# Designing an antibody Fv against a DUF732 protein

The target was the DUF732 domain-containing protein from Geodermatophilus sabuli.

Target sequence: MPIPAPGQTEAEARDEAYLRILAQRPNLSTDATRLFDLADVTCRGFVTGGTGEDVAADLLDRGLSGADASFVAALATYAYCPLFFEDVVYL

Starting Fv, numbered sequentially along its heavy (H:) and light (L:) chains: VH: EVQLVQSGAEVKKPGSSVKVSCKASGGLFEFLAISWVRQAPGQGLEWMGGYFEVLDTKNYAQKFQGRVTITADESTSTAYMELSSLRSEDTAVYYCARHRVLGIPYTDPFLSAFLYWGQGTLVTVSS VL: DIQMTQSPSSLSASVGDRVTITCRASQSISNKLNWYQQKPGKAPKLLIYDASSLLSGVPSRFSGSGSGTDFTLTISSLQPEDFATYYCQQSRELPGTFGQGTKLEIK

This is the structural model for those sequences.
């Protein structure tokens, strides 16, 4: 499924997959802007030198449960900053 | 670290089925792209198929299409491979292996190297 | 399917030797070529991905080169623990196919 549809850019396919997967989690916001902000928080946290624990804490501070924070961090890194994926997948 | 621990060796008769398990530890299971690769005695390696839960992506090698079923149970962090209509040439060591991450949505998740491997499960098919 | 052919099928070498193993693809695979080491009774172990990228923790005596159809794995100074069978594998298209293997024996 993540392969872009005809006429769809890679970025559009990535964004669609990100939102669709998160929509399956009932306790997360349904607002796309808020969900993309969580990805920004995650990836910028690593880019600025934070650890997986620092990123998880930032997500918790934004109101996520522990399970949702772990899931969001894993999906956000997988989709938007894959260099950092291995820093969160084992938390 | 991720560890992949497989079920024990099996002896099967021709025509029967085998289901091999692969328990993953040390990771978020739905984010592990896991393939099955087999190796007949004294032979090379052969990809059979894979499953990646978070993207709901499943792919089987054409050679095994119709005989192989790959499933997963997130609650136990366990992947399964079932091979039916067994023949003597299906005697092999069966491995599960986790792929390197390529990110989404660039390519098929099974188009990357096999980063971590289970210990292997010997399946012997004999009359 | 893309066929992967390794040479040689086996070789014997001494500790300290430079060893070269080659792998040829039946069509261009760009740099999508991976190398694995397998010791008897053990699962394969990834050494090199994307032709030349050395996996973290793999000794620097291992190196890979090539692009297109012709690829090489080199061990610059063979060690006793390098006794194993080596496999190349293409990851350009499914099914990801393996070479037949090269058995490296220490004299």
């Amino acid at each position: 499924m993540p392969i872009p549809a005809p006429g769809q850019t890679e970025a559009e396919a990535r964004d669609e997959a990100y939102l669709r997967i998160l929509a399956q989690r009932p306790n997360l916001s349904t607002d796309a802007t808020r969900l993309f902000d969580l990805a920004d928080v995650t990836c910028r946290g690593f880019v600025t030198g934070g650890t997986g624990e620092d990123v998880a804490a930032d997500l918790l501070d934004r109101g996520l449960s522990g399970a949702d924070a772990s899931f969001v961090a894993a999906l956000a890194t997988y989709a938007y900053c894959p260099l950092f994926f291995e820093d969160v997948v084992y938390l | 670290e991720v560890q992949l621990v497989q079920s024990g060796a099996e002896v099967k008769k021709p025509g029967s089925s085998v289901k091999v398990s692969c328990k993953a530890s040390g990771g978020l299971f739905e984010f592990l792209a896991i393939s099955w690769v087999r190796q007949a005695p004294g032979q090379g390696l052969e990809w059979m198929g894979g499953y990646f839960e978070v993207l709901d992506t499943k792919n089987y090698a054409q050679k095994f299409q119709g005989r192989v079923t790959i499933t997963a149970d997130e609650s136990t962090s366990t992947a399964y491979m079932e091979l039916s209509s067994l023949r003597s040439e299906d005697t092999a060591v069966y491995y599960c292996a986790r792929h390197r991450v390529l990110g989404i949505p660039y390519t098929d998740p099974f188009l990357s190297a096999f980063l971590y491997w289970g210990q292997g499960t010997l399946v012997t098919v004999s009359s | 399917d893309i066929q992967m052919t390794q040479s040689p099928s086996s070789l014997s070498a001494s500790v300290g030797d430079r060893v070269t193993i080659t792998c040829r693809a039946s069509q261009s695979i760009s740099n999508k070529l991976n190398w694995y080491q397998q010791k008897p009774g053990k699962a394969p172990k990834l050494l090199i991905y994307d032709a030349s990228s050395l996996l973290s923790g793999v000794p620097s005596r291992f190196s890979g080169s090539g692009s297109g159809t012709d690829f090489t794995l080199t061990i610059s100074s063979l060690q006793p623990e390098d006794f194993a069978t080596y496999y190349c594998q293409q990851s350009r298209e499914l099914p990801g196919t393996f070479g037949q293997g090269t058995k490296l024996e220490i004299k």

Every structure and effect on binding described here was a computed prediction, presumably a sensible estimate but never measured.

## CDR-H1 and neighbouring positions

The first mutant combined H:F31Y in CDR-H1 with H:V101P and H:Y116Q in CDR-H3, and it ranked far worse than the starting design. H:Phe31 had nestled among the target's Phe71, Ala74, Leu75 and Phe85 (target residues carry no prefix). H:Val101 had rested against Tyr78 and Phe85, while H:Tyr116 had only grazed Tyr90. The mutant could not be placed reliably on the target. A hydroxyl in a nonpolar patch or a proline constraining the loop might have been responsible, but the effects were not separable.

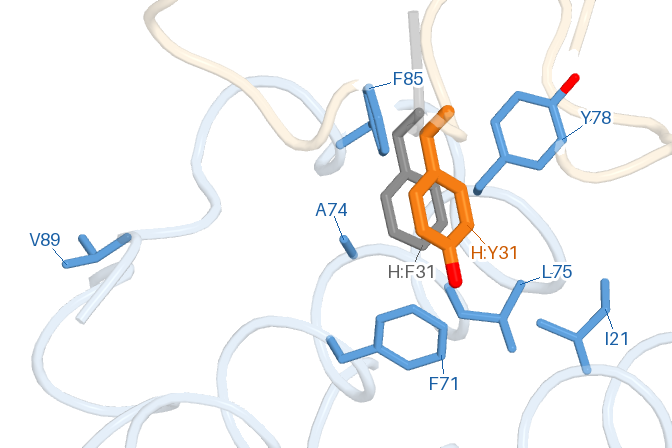
H:F31Y is shown with target Phe71, Ala74, Leu75 and Phe85, the old side chain in gray, the new one in orange and target residues in blue. Throughout, dashed lines are the polar contacts of just the one model drawn; the discussion ignores those that don't recur across predictions.

With H:L32G, also in CDR-H1, predicted affinity decreased sharply, and the starting design remained the running best. H:Leu32 had merely brushed Val89, yet the glycine mutant had no dependable binding mode. So small a contact did not explain the loss. Perhaps leucine supported the loop's shape, which flexible glycine could not maintain.

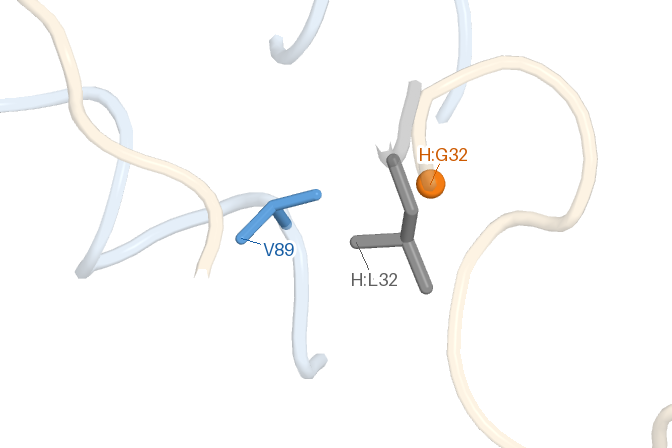
H:L32G is shown beside target Val89.

## CDR-H3 and the target's helices

The CDR-H3 substitutions H:I104M, H:Y106A and H:F114M together ranked better and became the running best. H:Ile104 had contacted only Ala79. H:Met104 kept that contact, reached Pro2, Arg14 and Tyr78, and formed a hydrogen bond between its own backbone and that of Tyr78. H:Ala106 exchanged tyrosine's faint contact with Arg14 for equally faint ones with Pro2, Ile3, Pro4 and Glu10. Neither H:Phe114 nor H:Met114 engaged the target consistently. The long, unbranched methionine at H:104 plausibly fitted the space between the helices and the N-terminal segment, although no substitution could be credited alone.

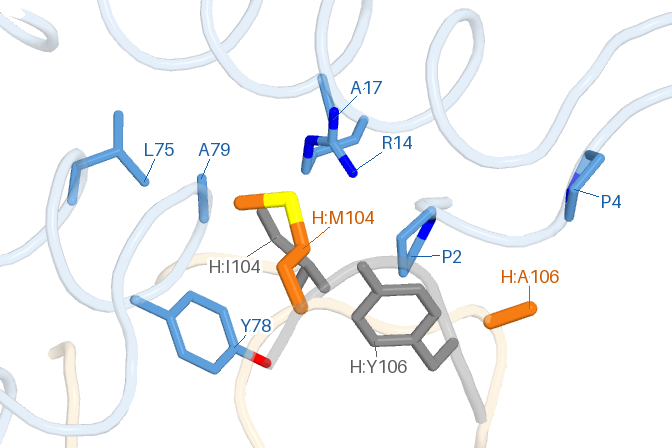
H:I104M and H:Y106A are shown with target Pro2, Pro4, Arg14, Tyr78 and Ala79.

Pairing H:F31M with H:V101L was expected to hurt binding severely, and both were discarded. H:Phe31 and H:Val101 had shared Phe85 and between them covered Phe71, Ala74, Leu75 and Tyr78. No trustworthy arrangement emerged for the mutant, so its contacts were unknown. Both replacements were hydrophobic, which suggested that this aromatic surface required particular shapes as well as nonpolar character.

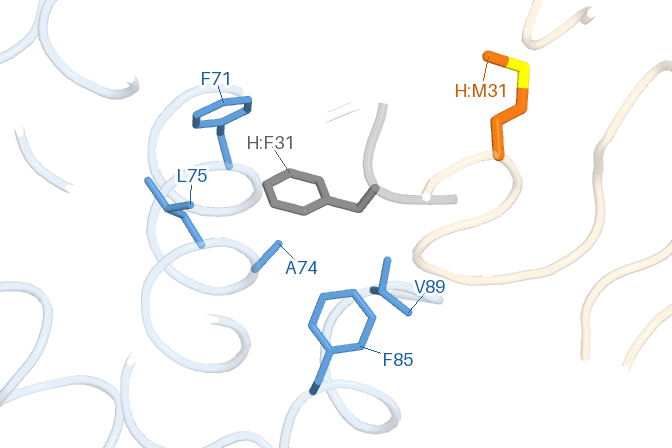
H:F31M, superimposed on the earlier design's pose, is shown with target Phe71, Ala74, Leu75 and Phe85.

## CDR-L2

Predicted affinity increased with L:L55H, which joined the running best. Neither leucine nor histidine at this CDR-L2 position made lasting contact with the target, so the contacts offered no explanation. An indirect effect on the neighbouring heavy-chain loop was one possibility.

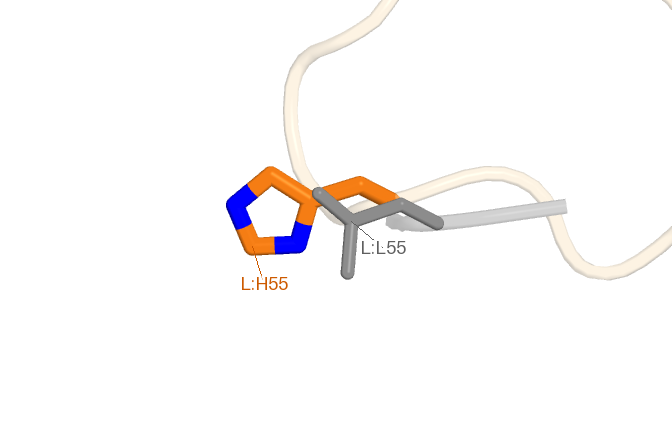
L:L55H is shown with no target residue near enough to draw.

## Across the heavy-chain loops

A mutant carrying H:L28S in CDR-H1 and H:M104L and H:P109A in CDR-H3 ranked far lower than the running best. H:Leu28 had lain against Ser70 and Val89, with a main-chain hydrogen bond to Val89. H:Met104 had spanned Pro2, Arg14, Tyr78 and Ala79, and H:Pro109 had met Met1. The mutant's position on the target was uncertain. Serine removed nonpolar surface, leucine introduced a branch and alanine loosened the backbone, any of which might have mattered.

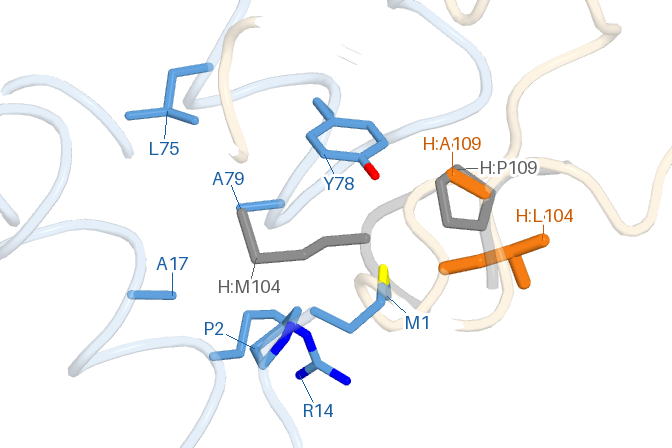
H:M104L and H:P109A, overlaid on the earlier design's pose, are shown with target Met1, Pro2, Arg14, Tyr78 and Ala79.

When H:E30M in CDR-H1 was combined with H:V101Y and H:P105A in CDR-H3, the modelled interface deteriorated, and the set was dropped. H:Met30 leaned on Phe71 as the glutamate had. H:Ala105 skimmed Met1, where proline had skimmed Met1 and Pro2. The clearest difference was at H:Tyr101, which retained Phe85 but contacted Glu86 in place of Tyr78. Its ring may have been too large for the space valine had filled, though this mutant did not isolate that effect.

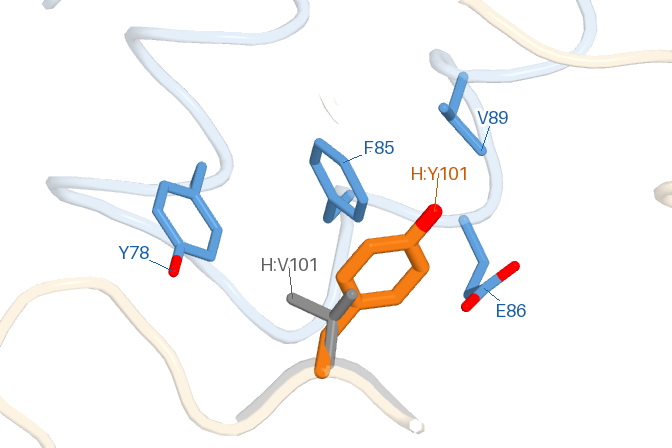
H:V101Y is shown with target Tyr78, Phe85, Glu86 and Val89.

The consecutive CDR-H3 substitutions H:P105G, H:A106H and H:T107P left the ranking about the same and were not kept. The old residues had made only glancing contacts, mostly at the target's N terminus. The new ones each grazed Met1, and H:Gly105 also brushed Arg14. Elsewhere, H:Thr57 lost its hydrogen bond to the Met1 backbone, with no evident net cost.

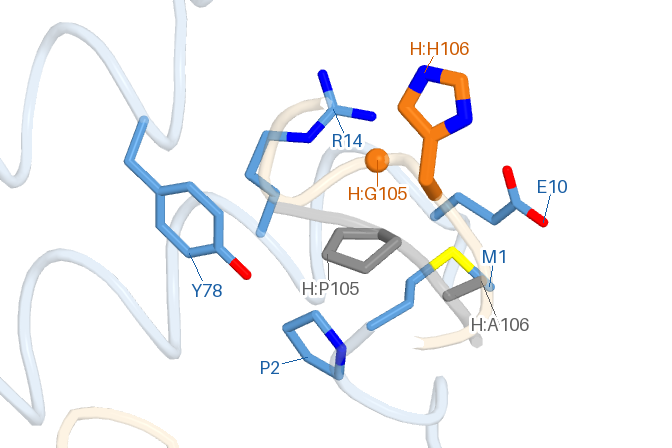
H:P105G and H:A106H are shown with target Met1, Pro2, Glu10 and Arg14.

## CDR-L1

L:K32R made little difference to predicted affinity, so the running best stood. Arginine preserved the positive charge at this CDR-L1 position, and neither side chain held a persistent contact with the target.

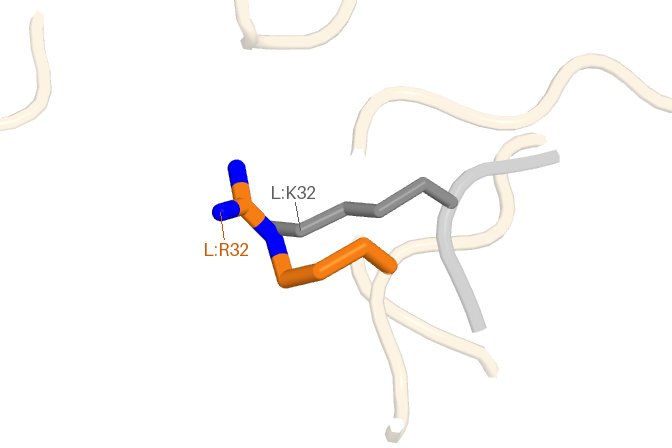
L:K32R is shown without target residues, none being within drawing range.

## Around Tyr78 and Phe85

On its own, H:V101L ranked worse and was set aside. Valine had bridged Tyr78 and Phe85, whereas leucine contacted only Phe85, and H:Leu28 also lost its packing against Val89. Leucine and tyrosine had thus both given up Tyr78, suggesting that compact valine fitted these rings better than larger residues. The setback was milder than when H:F31M had accompanied it. That hinted at a separate cost for replacing H:Phe31, although the backgrounds also differed by L:L55H.

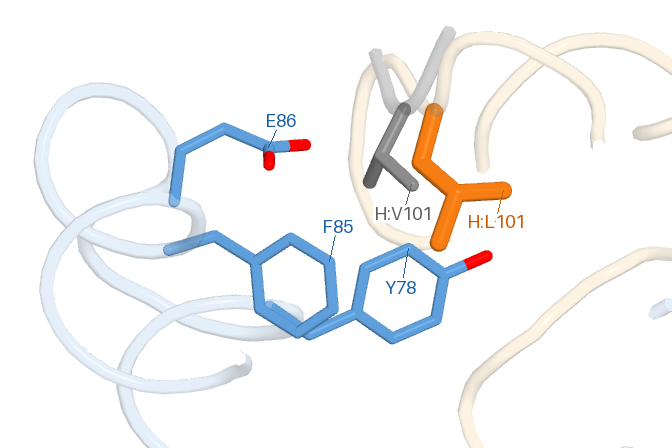
H:V101L is shown with target Tyr78, Phe85 and Glu86.

Combining H:F31S in CDR-H1, H:L55I in CDR-H2 and H:R98P in CDR-H3 greatly decreased predicted affinity, and none was retained. H:Phe31 had occupied its hydrophobic patch, H:Leu55 had sat against Met1, Pro2 and Tyr78, and H:Arg98 had formed a salt bridge with Glu86. The prediction did not settle on a credible complex. Losing the aromatic ring and the positive charge seemed likely causes, but isoleucine's different branching could also have contributed.

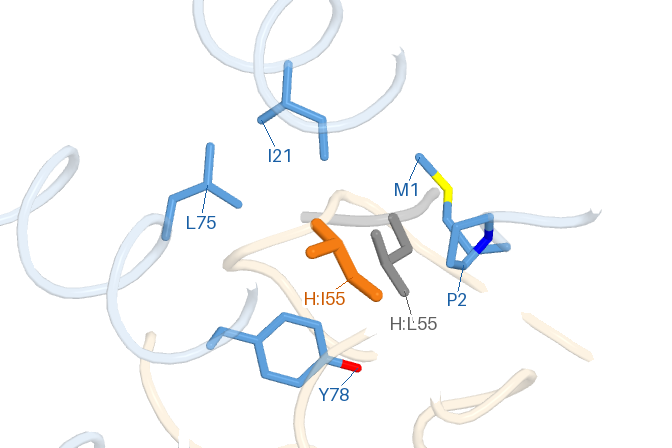
H:L55I is shown with target Met1, Pro2, Ile21, Leu75 and Tyr78.

## The target's N terminus

With H:P105A and H:T107P in CDR-H3, the modelled interface improved, giving a new running best. H:Ala105 remained marginal, as the proline had been. H:Thr107 had only brushed Met1, but H:Pro107 made a backbone-to-backbone hydrogen bond with it. H:Ala106 gained the same kind of bond to Met1, and H:Met104 extended its contacts to Ala17, while H:Thr57 lost its bond to Met1.

Moving the proline along the loop may have presented the main chain for pairing with the target's N terminus. Each substitution had appeared earlier in a mutant that ranked no higher, so the benefit apparently depended on their combination or on the surrounding residues.

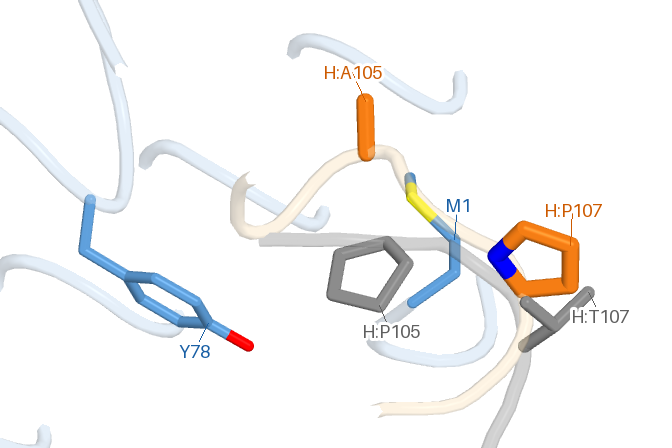
H:P105A and H:T107P are shown with target Met1 and Tyr78.

## CDR-H2 and the light-chain loops

H:T57S in CDR-H2 ranked level with the running best and was not adopted. H:Thr57 no longer had a stable contact with the target, and serine, one methyl group smaller, established none.

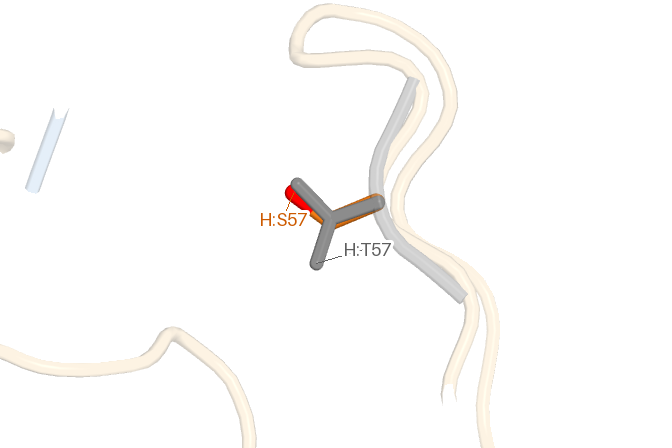
H:T57S is shown with no target residue close enough to include.

L:E93S in CDR-L3 was expected neither to help nor to hurt, and glutamate stayed. Neither residue engaged the target steadily, so the negative charge there appeared unimportant to the interface.

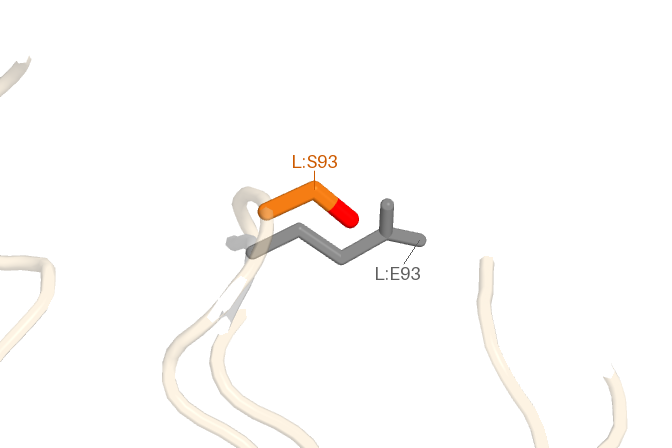
L:E93S is shown alone, the target being too distant to draw.

L:K32R was then tried on the updated running best, and predicted affinity again hardly moved. As before, neither lysine nor arginine maintained contact with the target, and lysine was retained.

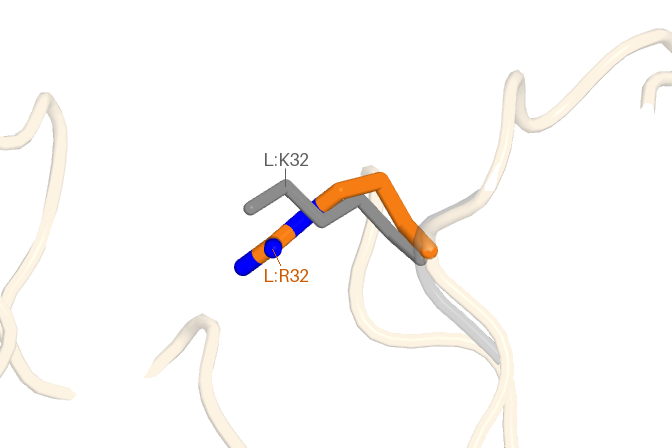
L:K32R is shown with no target residue nearby to draw.

## The whole interface

The best design overall carried H:I104M, H:P105A, H:Y106A, H:T107P, H:F114M and L:L55H. It ranked far better than the starting design, and its interface was predicted with confidence.

Final Fv: VH: EVQLVQSGAEVKKPGSSVKVSCKASGGLFEFLAISWVRQAPGQGLEWMGGYFEVLDTKNYAQKFQGRVTITADESTSTAYMELSSLRSEDTAVYYCARHRVLGMAAPDPFLSAMLYWGQGTLVTVSS VL: DIQMTQSPSSLSASVGDRVTITCRASQSISNKLNWYQQKPGKAPKLLIYDASSLHSGVPSRFSGSGSGTDFTLTISSLQPEDFATYYCQQSRELPGTFGQGTKLEIK

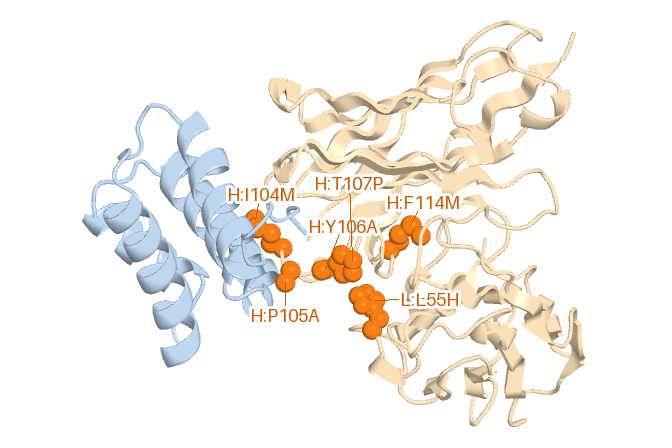
The final complex is shown with the target in pale blue, the binder in pale orange and the side chains that differ from the start as orange spheres.

The predictions favored a largely hydrophobic interface carried by the heavy chain. At its centre they preferred phenylalanine at H:31 against Phe71, Ala74, Leu75 and Phe85, and compact valine at H:101 against Tyr78 and Phe85. Flexible methionine at H:104 reached from Pro2 to the helices, and alanines at H:105 and H:106 with proline at H:107 accompanied backbone pairing with Met1. These CDR-H3 gains arose in combinations, while the benefit of histidine at L:55 remained unexplained.

Around that centre, H:Leu28 met Ser70 and Val89, H:Leu55 met Tyr78, and positively charged H:Arg98 paired with Glu86 and hydrogen-bonded to Tyr90. H:Val2, H:Phe52 and H:Val54 contacted Tyr90, Tyr78 and Ile21, respectively, but were never varied. The predictions argued against glycine at H:32, against larger side chains at H:101 and, on evidence from combined substitutions only, against replacing H:Phe31, H:Leu28 or H:Arg98.